Side-chain replacements in a nanobody against a DUF4440 protein

The target is a DUF4440 domain-containing protein.

Target sequence: MTEITDDLPARLLHEEHAGWKAILDGRGGEHYQRSMTRDALMVVEGATLGRDEILARFRATPPWESYELHEPAVIRLGDRAGIVVYRAVARRGDDTANLRMSTTYVYDDGAWHVAAHQQTPA

Starting nanobody, numbered sequentially along the chain: QVQLAESGGGLVQAGGSLRLSCAASGRTDSIFYMGWFRQAPGKERDFVAGITILEGFIYYADSVKGRFTITRDNYKNTLYLQMDSLKPEDTAVYYCKGLKDDEDSDEPLAVWGQGTLVTVSS

Computed backbone of the complex, before any changes:
């Protein structure tokens, strides 16, 4: 239990990759249904989305086919929370997205959960 | 299935340098983090430095920033810790740690080496 804070940057980056892998497998909705907090919010260009809207977006959007995670940083918010910040390049067919990402994680009930996420065009 | 073996510890005078090595063997392809920890007599094990394998994100404990440098040789699966400007308070057993995916759980598994003693005399 006390050891979770010593590896926090590595653990949070690992959690971020797990979400991307689920997205690539078309299981993004299943993954985030488990991992989001009840009051989680996602900020995108032009909107703030709640939990149900986020899950609906996964159902309506074809999965990404590949991703790259660039320029990682982790901000420690005490022992049980942190923010992963990075630039994503994601591809689907001829579509490419280049986005500045932040994901806020909290450790609760034995697991890491997503409390907030932001995507900004790079 | 993953073994970590530290080497390079010894006795050194204050102001001196040492280089620790941690060789990883076995099924190393699921390791996503490697790092150094240390335990001084009568104290708890403390974080020293770490690196995330995929991203190459490096981070240090405040007490060693600017004096210690972590590096990794991907070809040899070996983690290094260059320790410069050593102080008596750096005296400790130094441990290599890896985190790997666990196919039976969402929680990663920790793997530890046996430790190598560093003694810094005044």
């Amino acid at each position: 239990m006390t050891e979770i804070t010593d590896d926090l940057p590595a653990r949070l980056l690992h959690e971020e990759h797990a979400g991307w892998k689920a997205i690539l497998d078309g299981r993004g909705g299943e993954h985030y249904q488990r991992s989001m907090t009840r009051d989680a919010l996602m900020v995108v260009e032009g909107a703030t989305l709640g939990r149900d809207e986020i899950l609906a977006r996964f159902r309506a959007t074809p999965p990404w086919e590949s991703y790259e995670l660039h320029e990682p940083a982790v901000i420690r918010l005490g022992d049980r929370a942190g923010i992963v910040v990075y630039r994503a390049v994601a591809r689907r067919g001829d579509d490419t997205a280049n986005l500045r990402m932040s994901t806020t994680y909290v450790y609760d009930d034995g697991a890491w959960h997503v409390a907030a996420h932001q995507q900004t065009p790079a | 299935q993953v073994q970590l073996a530290e080497s390079g510890g010894g006795l050194v005078q204050a102001g001196g340098s040492l280089r620790l090595s941690c060789a990883a063997s076995g099924r190393t392809d699921s390791i996503f983090y490697m790092g150094w920890f240390r335990q001084a007599p009568g104290k708890e094990r403390d974080f020293v430095a770490g690196i995330t394998i995929l991203e190459g994100f490096i981070y240090y404990a405040d007490s060693v920033k600017g004096r210690f440098t972590i590096t990794r040789d991907n070809y040899k699966n070996t983690l290094y810790l260059q320790m410069d400007s050593l102080k008596p308070e750096d005296t400790a057993v130094y441990y290599c740690k890896g985190l790997k995916d666990d196919e039976d759980s969402d929680e990663p598994l920790a793997v530890w080496g046996q430790g190598t003693l560093v003694t810094v005399s005044s």

Every structure and binding outcome here comes from computational prediction, not measurement.

The starting nanobody is the first parent sequence. Its I31 in CDR1 makes no steady target contact, and its L54 in CDR2 rests against target H17. What do I31L and L54I do?

Prediction: Computed affinity is about the same, so the parent sequence stays. L31 also lacks a steady contact and I54 still meets H17, so exchanging these isomers apparently alters little.

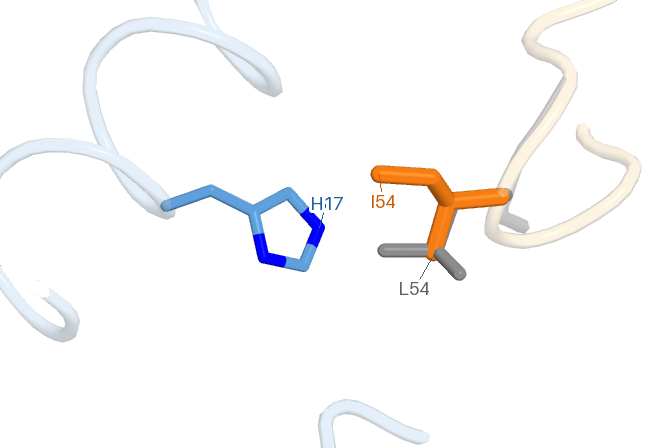
L54I beside target H17, with the old side chain gray, the new one orange and the target residue blue. Throughout, dashed lines are the polar contacts of just the one model drawn; the discussion ignores those that don't recur across predictions.

Binder F32 touches target H14, T52 touches A10, and K97 forms a salt bridge with D7. Binder E55 lies against L13 and P72 and hydrogen-bonds to H17. How does a design with F32A, T52N, E55L and K97L fare?

Prediction: It underperforms greatly in silico and is dropped. No reliable binding pose emerges. Losing an aromatic ring and two polar interactions could explain this, but no single replacement can be blamed.

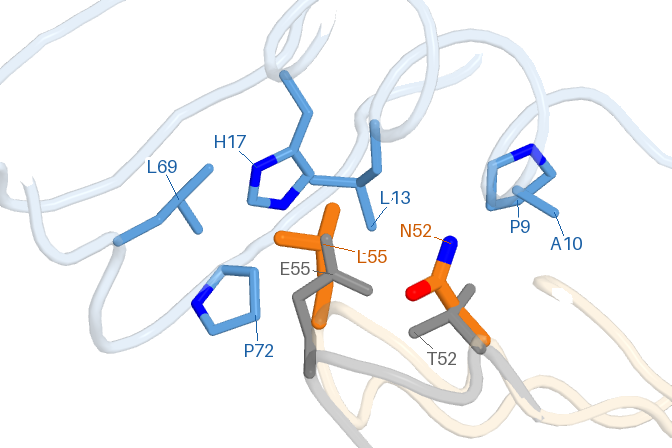
E55L and T52N near target P9, A10, L13, H17 and P72.

What happens with E55T alone, at the position that meets target L13, P72 and H17?

Prediction: Predicted affinity decreases sharply, and the nanobody cannot be placed with confidence. Threonine is shorter and uncharged, and probably cannot reproduce the carboxylate's hydrogen bond to H17. E55 stays.

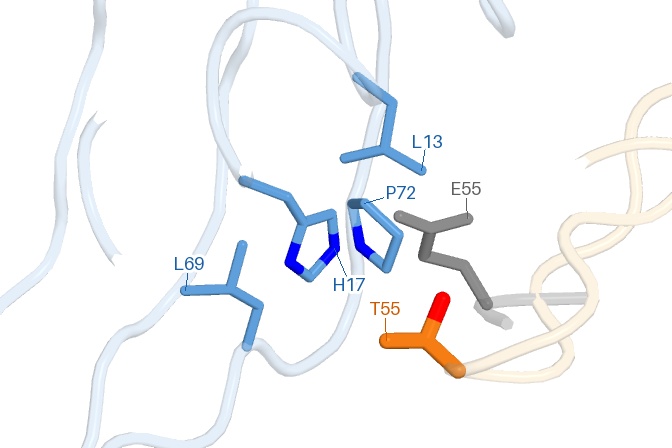
E55T among target L13, H17, L69 and P72.

Binder L54 contacts target H17, while K97 pairs with target D7. What follows from L54H and K97N?

Prediction: The pair is predicted to diminish binding greatly and is discarded. The pose is uncertain. Neutral asparagine cannot form the salt bridge, which is a plausible cause, though H54 may contribute.

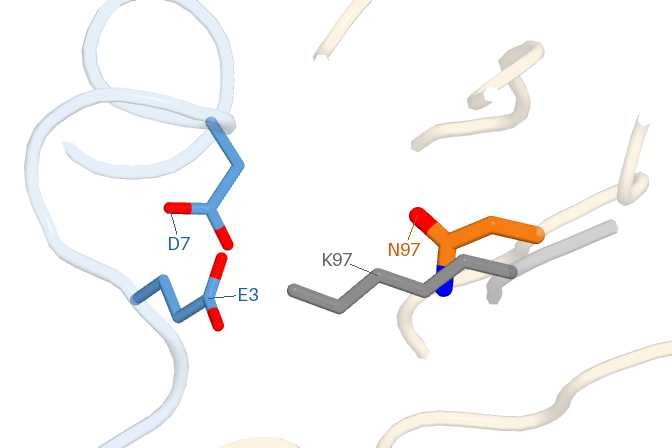
K97N near target E3 and D7.

Binder E55 hydrogen-bonds to target H17, and E107 in CDR3 forms a salt bridge with target R11. What is the effect of E55Q with E107D?

Prediction: Modelled affinity is far lower, with no dependable pose, so both glutamates stay. Glutamine keeps the length but loses the charge, while aspartate keeps the charge but loses reach. Either could matter, although E55T also suggests a need for an acid at 55.

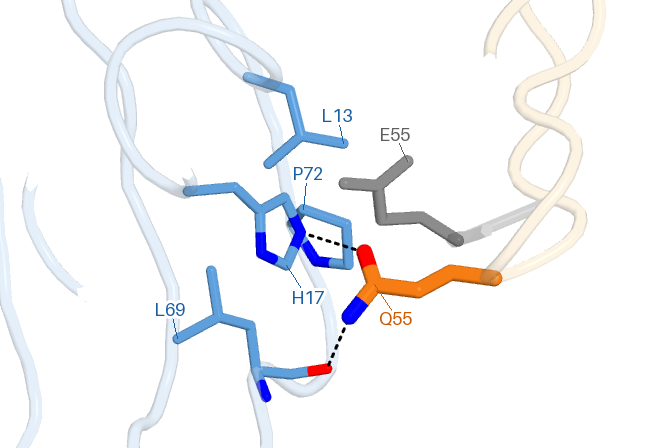
E55Q among target L13, H17, L69 and P72.

How does the complex respond when L54S puts a small polar side chain in place of the leucine against target H17?

Prediction: Predicted affinity is essentially unchanged, and the parent sequence is retained. S54 only grazes H17, which suggests that the leucine's packing contributes little.

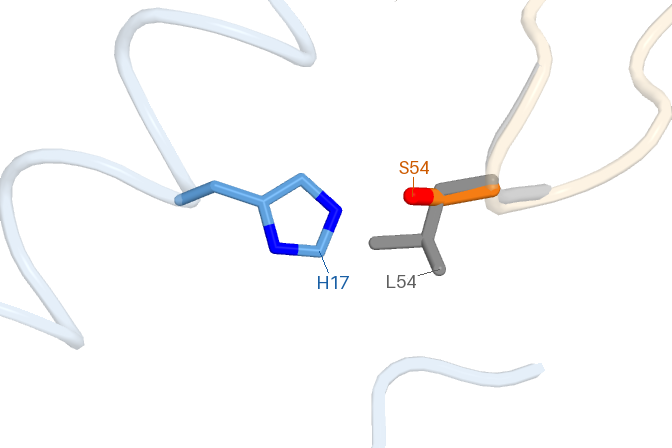
L54S beside target H17.

Binder F32 meets target H14, Y33 meets D7 and A10, Y59 meets P9, and P108 meets R11. What comes of combining F32S, Y33E, Y59D and P108L?

Prediction: The combination is predicted to destabilize the complex severely and is set aside. With no trustworthy pose, the cause is conjecture: three aromatic rings disappear, and the new acids may repel target D6 and D7.

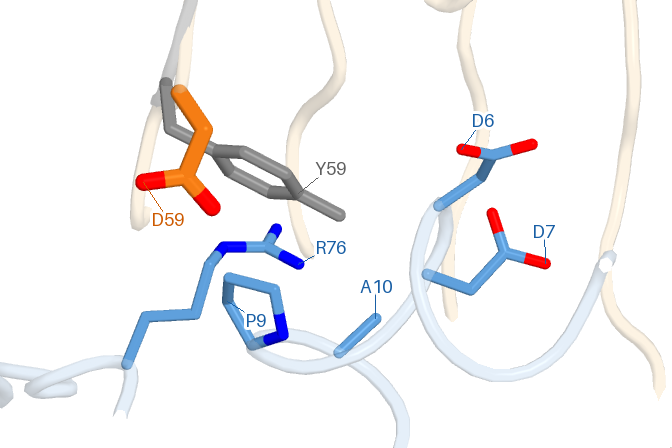
Y59D with target D6, D7, P9, A10 and R76.

Binder E55 touches target L13, P72 and H17, while F57 covers P9, L13, P72 and A73. What if E55D and F57L make both side chains smaller?

Prediction: Predicted affinity increases, and this design becomes the parent sequence. D55 keeps the hydrogen bond to H17 and packs against both H17 and L13, while L57 touches only L13. The shorter acid may fit the histidine better, but neither replacement is tested alone.

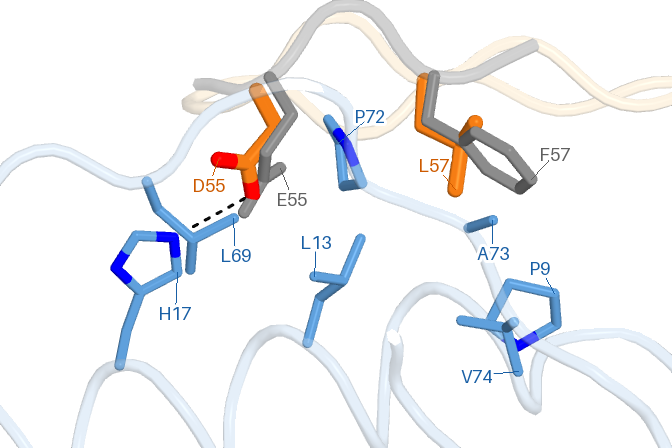
E55D and F57L near target P9, L13, H17, P72 and A73.

Binder Y33 lies against target D7 and A10, and Y59 against P9. Binder D101 hydrogen-bonds to H14, while D106 has no steady partner. How do Y33M, Y59K, D101Y and D106T perform together?

Prediction: They underperform by a wide margin in silico and are not kept. No convincing pose is found. Loss of the tyrosines' packing or of the bond to H14 may be responsible.

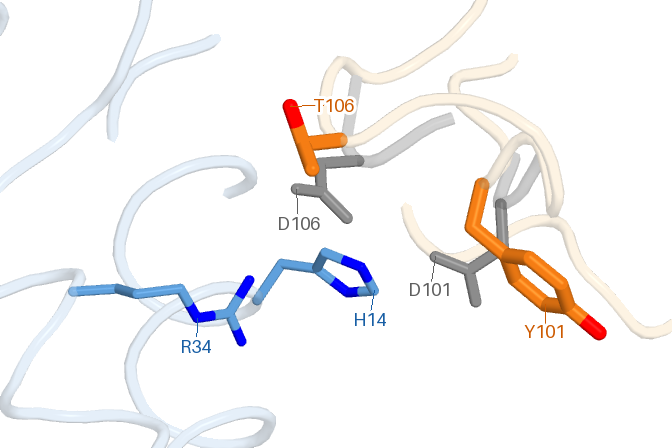
D101Y and D106T with target H14 and R34.

Binder L54, L57, Y59 and P108 touch target H17, L13, P9 and R11, respectively. What do L54P, L57V, Y59M and P108A change?

Prediction: Computed affinity holds roughly level, so the parent sequence stands. V57 reaches L13 and P72 and M59 keeps P9, while P54 and A108 scarcely reach their partners. Binder F32 gains contact with A10 and R11, and T52 with P9, so gains may offset losses.

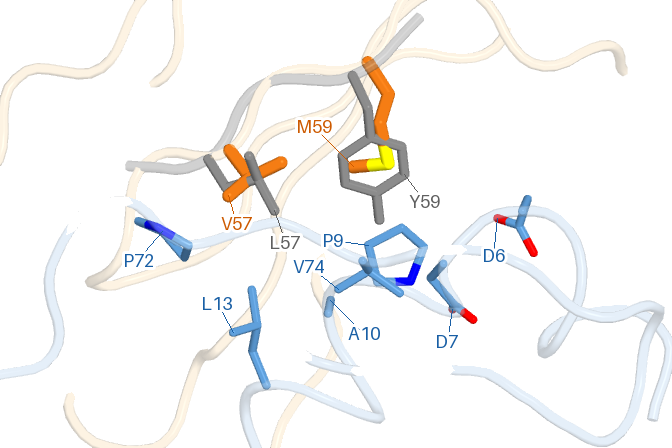
Y59M and L57V near target P9, L13, P72 and V74.

Binder L54 rests on target H17, whereas E103, S105 and A110 in CDR3 have no steady target contact. What results from L54P, E103D, S105D and A110E?

Prediction: The set is predicted to boost binding, and all four replacements enter the parent sequence. P54 just brushes H17, D103 and D105 find no steady partner, and E110 sits near the like charge of target D7. Binder F32 adds contact with A10 and R11, and T52 with P9. The previous design shows those same gains without a predicted benefit, so the contacts do not readily explain this result.

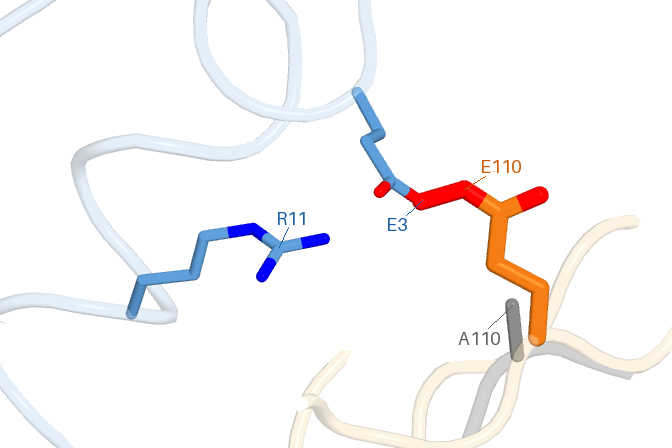
A110E with target E3 and R11.

Binder G56 in CDR2 makes no consistent contact with the target. Does G56N matter?

Prediction: Modelled affinity stays about the same, and glycine is kept. N56 likewise lacks a steady partner, which may explain the tolerance, although binder P54 now settles against target H17.

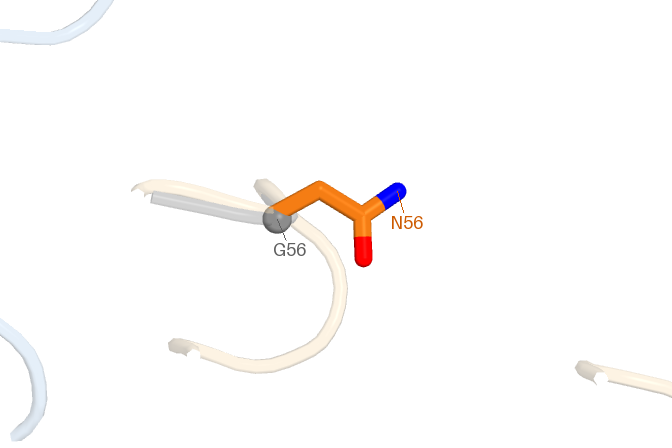
G56N, with no target residue close enough to draw.

Binder Y59 lies against target P9. How does Y59H compare?

Prediction: It outperforms the parent sequence in silico and takes its place. H59 gives up the P9 contact and only skims target R76. A smaller ring may be easier to accommodate, but the contacts offer no clear reason.

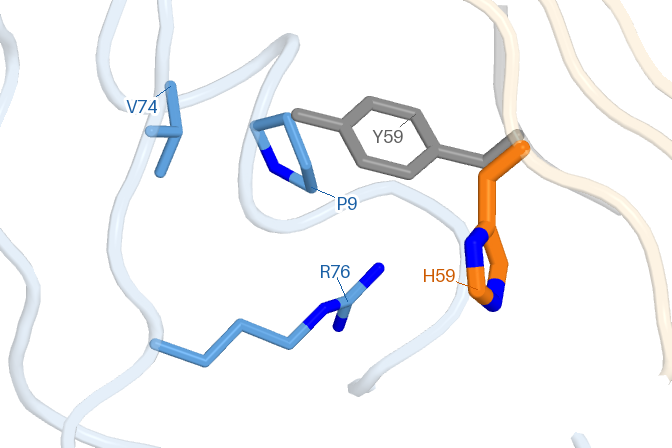
Y59H near target P9, V74 and R76.

In the current parent sequence, L57 rests against target V74. What does L57R do?

Prediction: Predicted affinity is much lower and the pose becomes unreliable, so leucine stays. Phenylalanine, leucine and valine are all accommodated here, suggesting that this nonpolar patch of the target is a poor setting for a long, charged side chain.

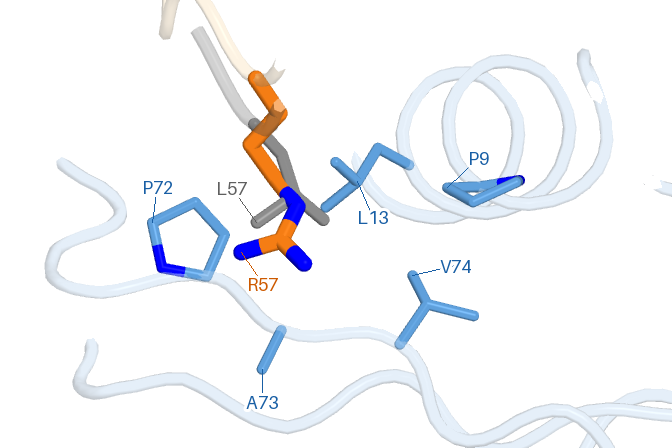
L57R among target P9, L13, P72, A73 and V74.

Binder L99 in CDR3 packs against target D7 and R11. What is the consequence of L99G?

Prediction: The replacement is predicted to destabilize the complex greatly and is rejected. No well-defined pose remains. Glycine removes the side chain, probably leaving a gap at the interface and making the loop more flexible.

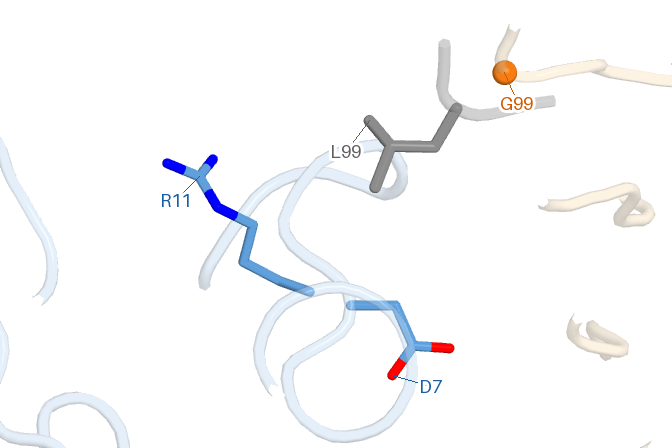
L99G beside target D7 and R11.

The best design overall is the one produced by Y59H. It carries L54P, E55D, F57L, Y59H, E103D, S105D and A110E, with a confidently modelled interface and far higher predicted affinity than the starting nanobody.

Final sequence: QVQLAESGGGLVQAGGSLRLSCAASGRTDSIFYMGWFRQAPGKERDFVAGITIPDGLIHYADSVKGRFTITRDNYKNTLYLQMDSLKPEDTAVYYCKGLKDDDDDDEPLEVWGQGTLVTVSS

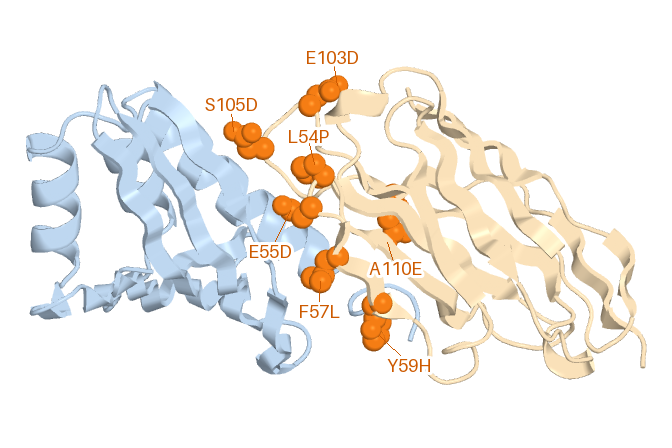
The final complex, with the target pale blue, the binder pale orange and side chains that differ from the start as orange spheres.

Against this target, the predictions favor an acid at binder position 55 to hydrogen-bond with target H17, a nonpolar side chain at 57 for the patch around L13 and V74, and leucine's bulk at 99 against D7 and R11. Single replacements support each of these, as well as histidine over tyrosine at 59. Position 54 accepts several side chains, including serine and proline.

The predictions also favor keeping binder K97, which pairs with target D6 and D7 in the final model, the aromatic F32 and Y33 along the stretch from D6 to H14, D101 bonded to H14, and E107, now bonded to target Y107. This evidence is weaker because these positions change only in combinations. Binder T52 against P9, A10 and L13, P108 against R11, and the untested F37 and F47 against D6 complete the packing. The changes to avoid are a neutral residue at 55, arginine at 57, glycine at 99 and, less certainly, loss of the positive charge at 97 or the rings at 32 and 33.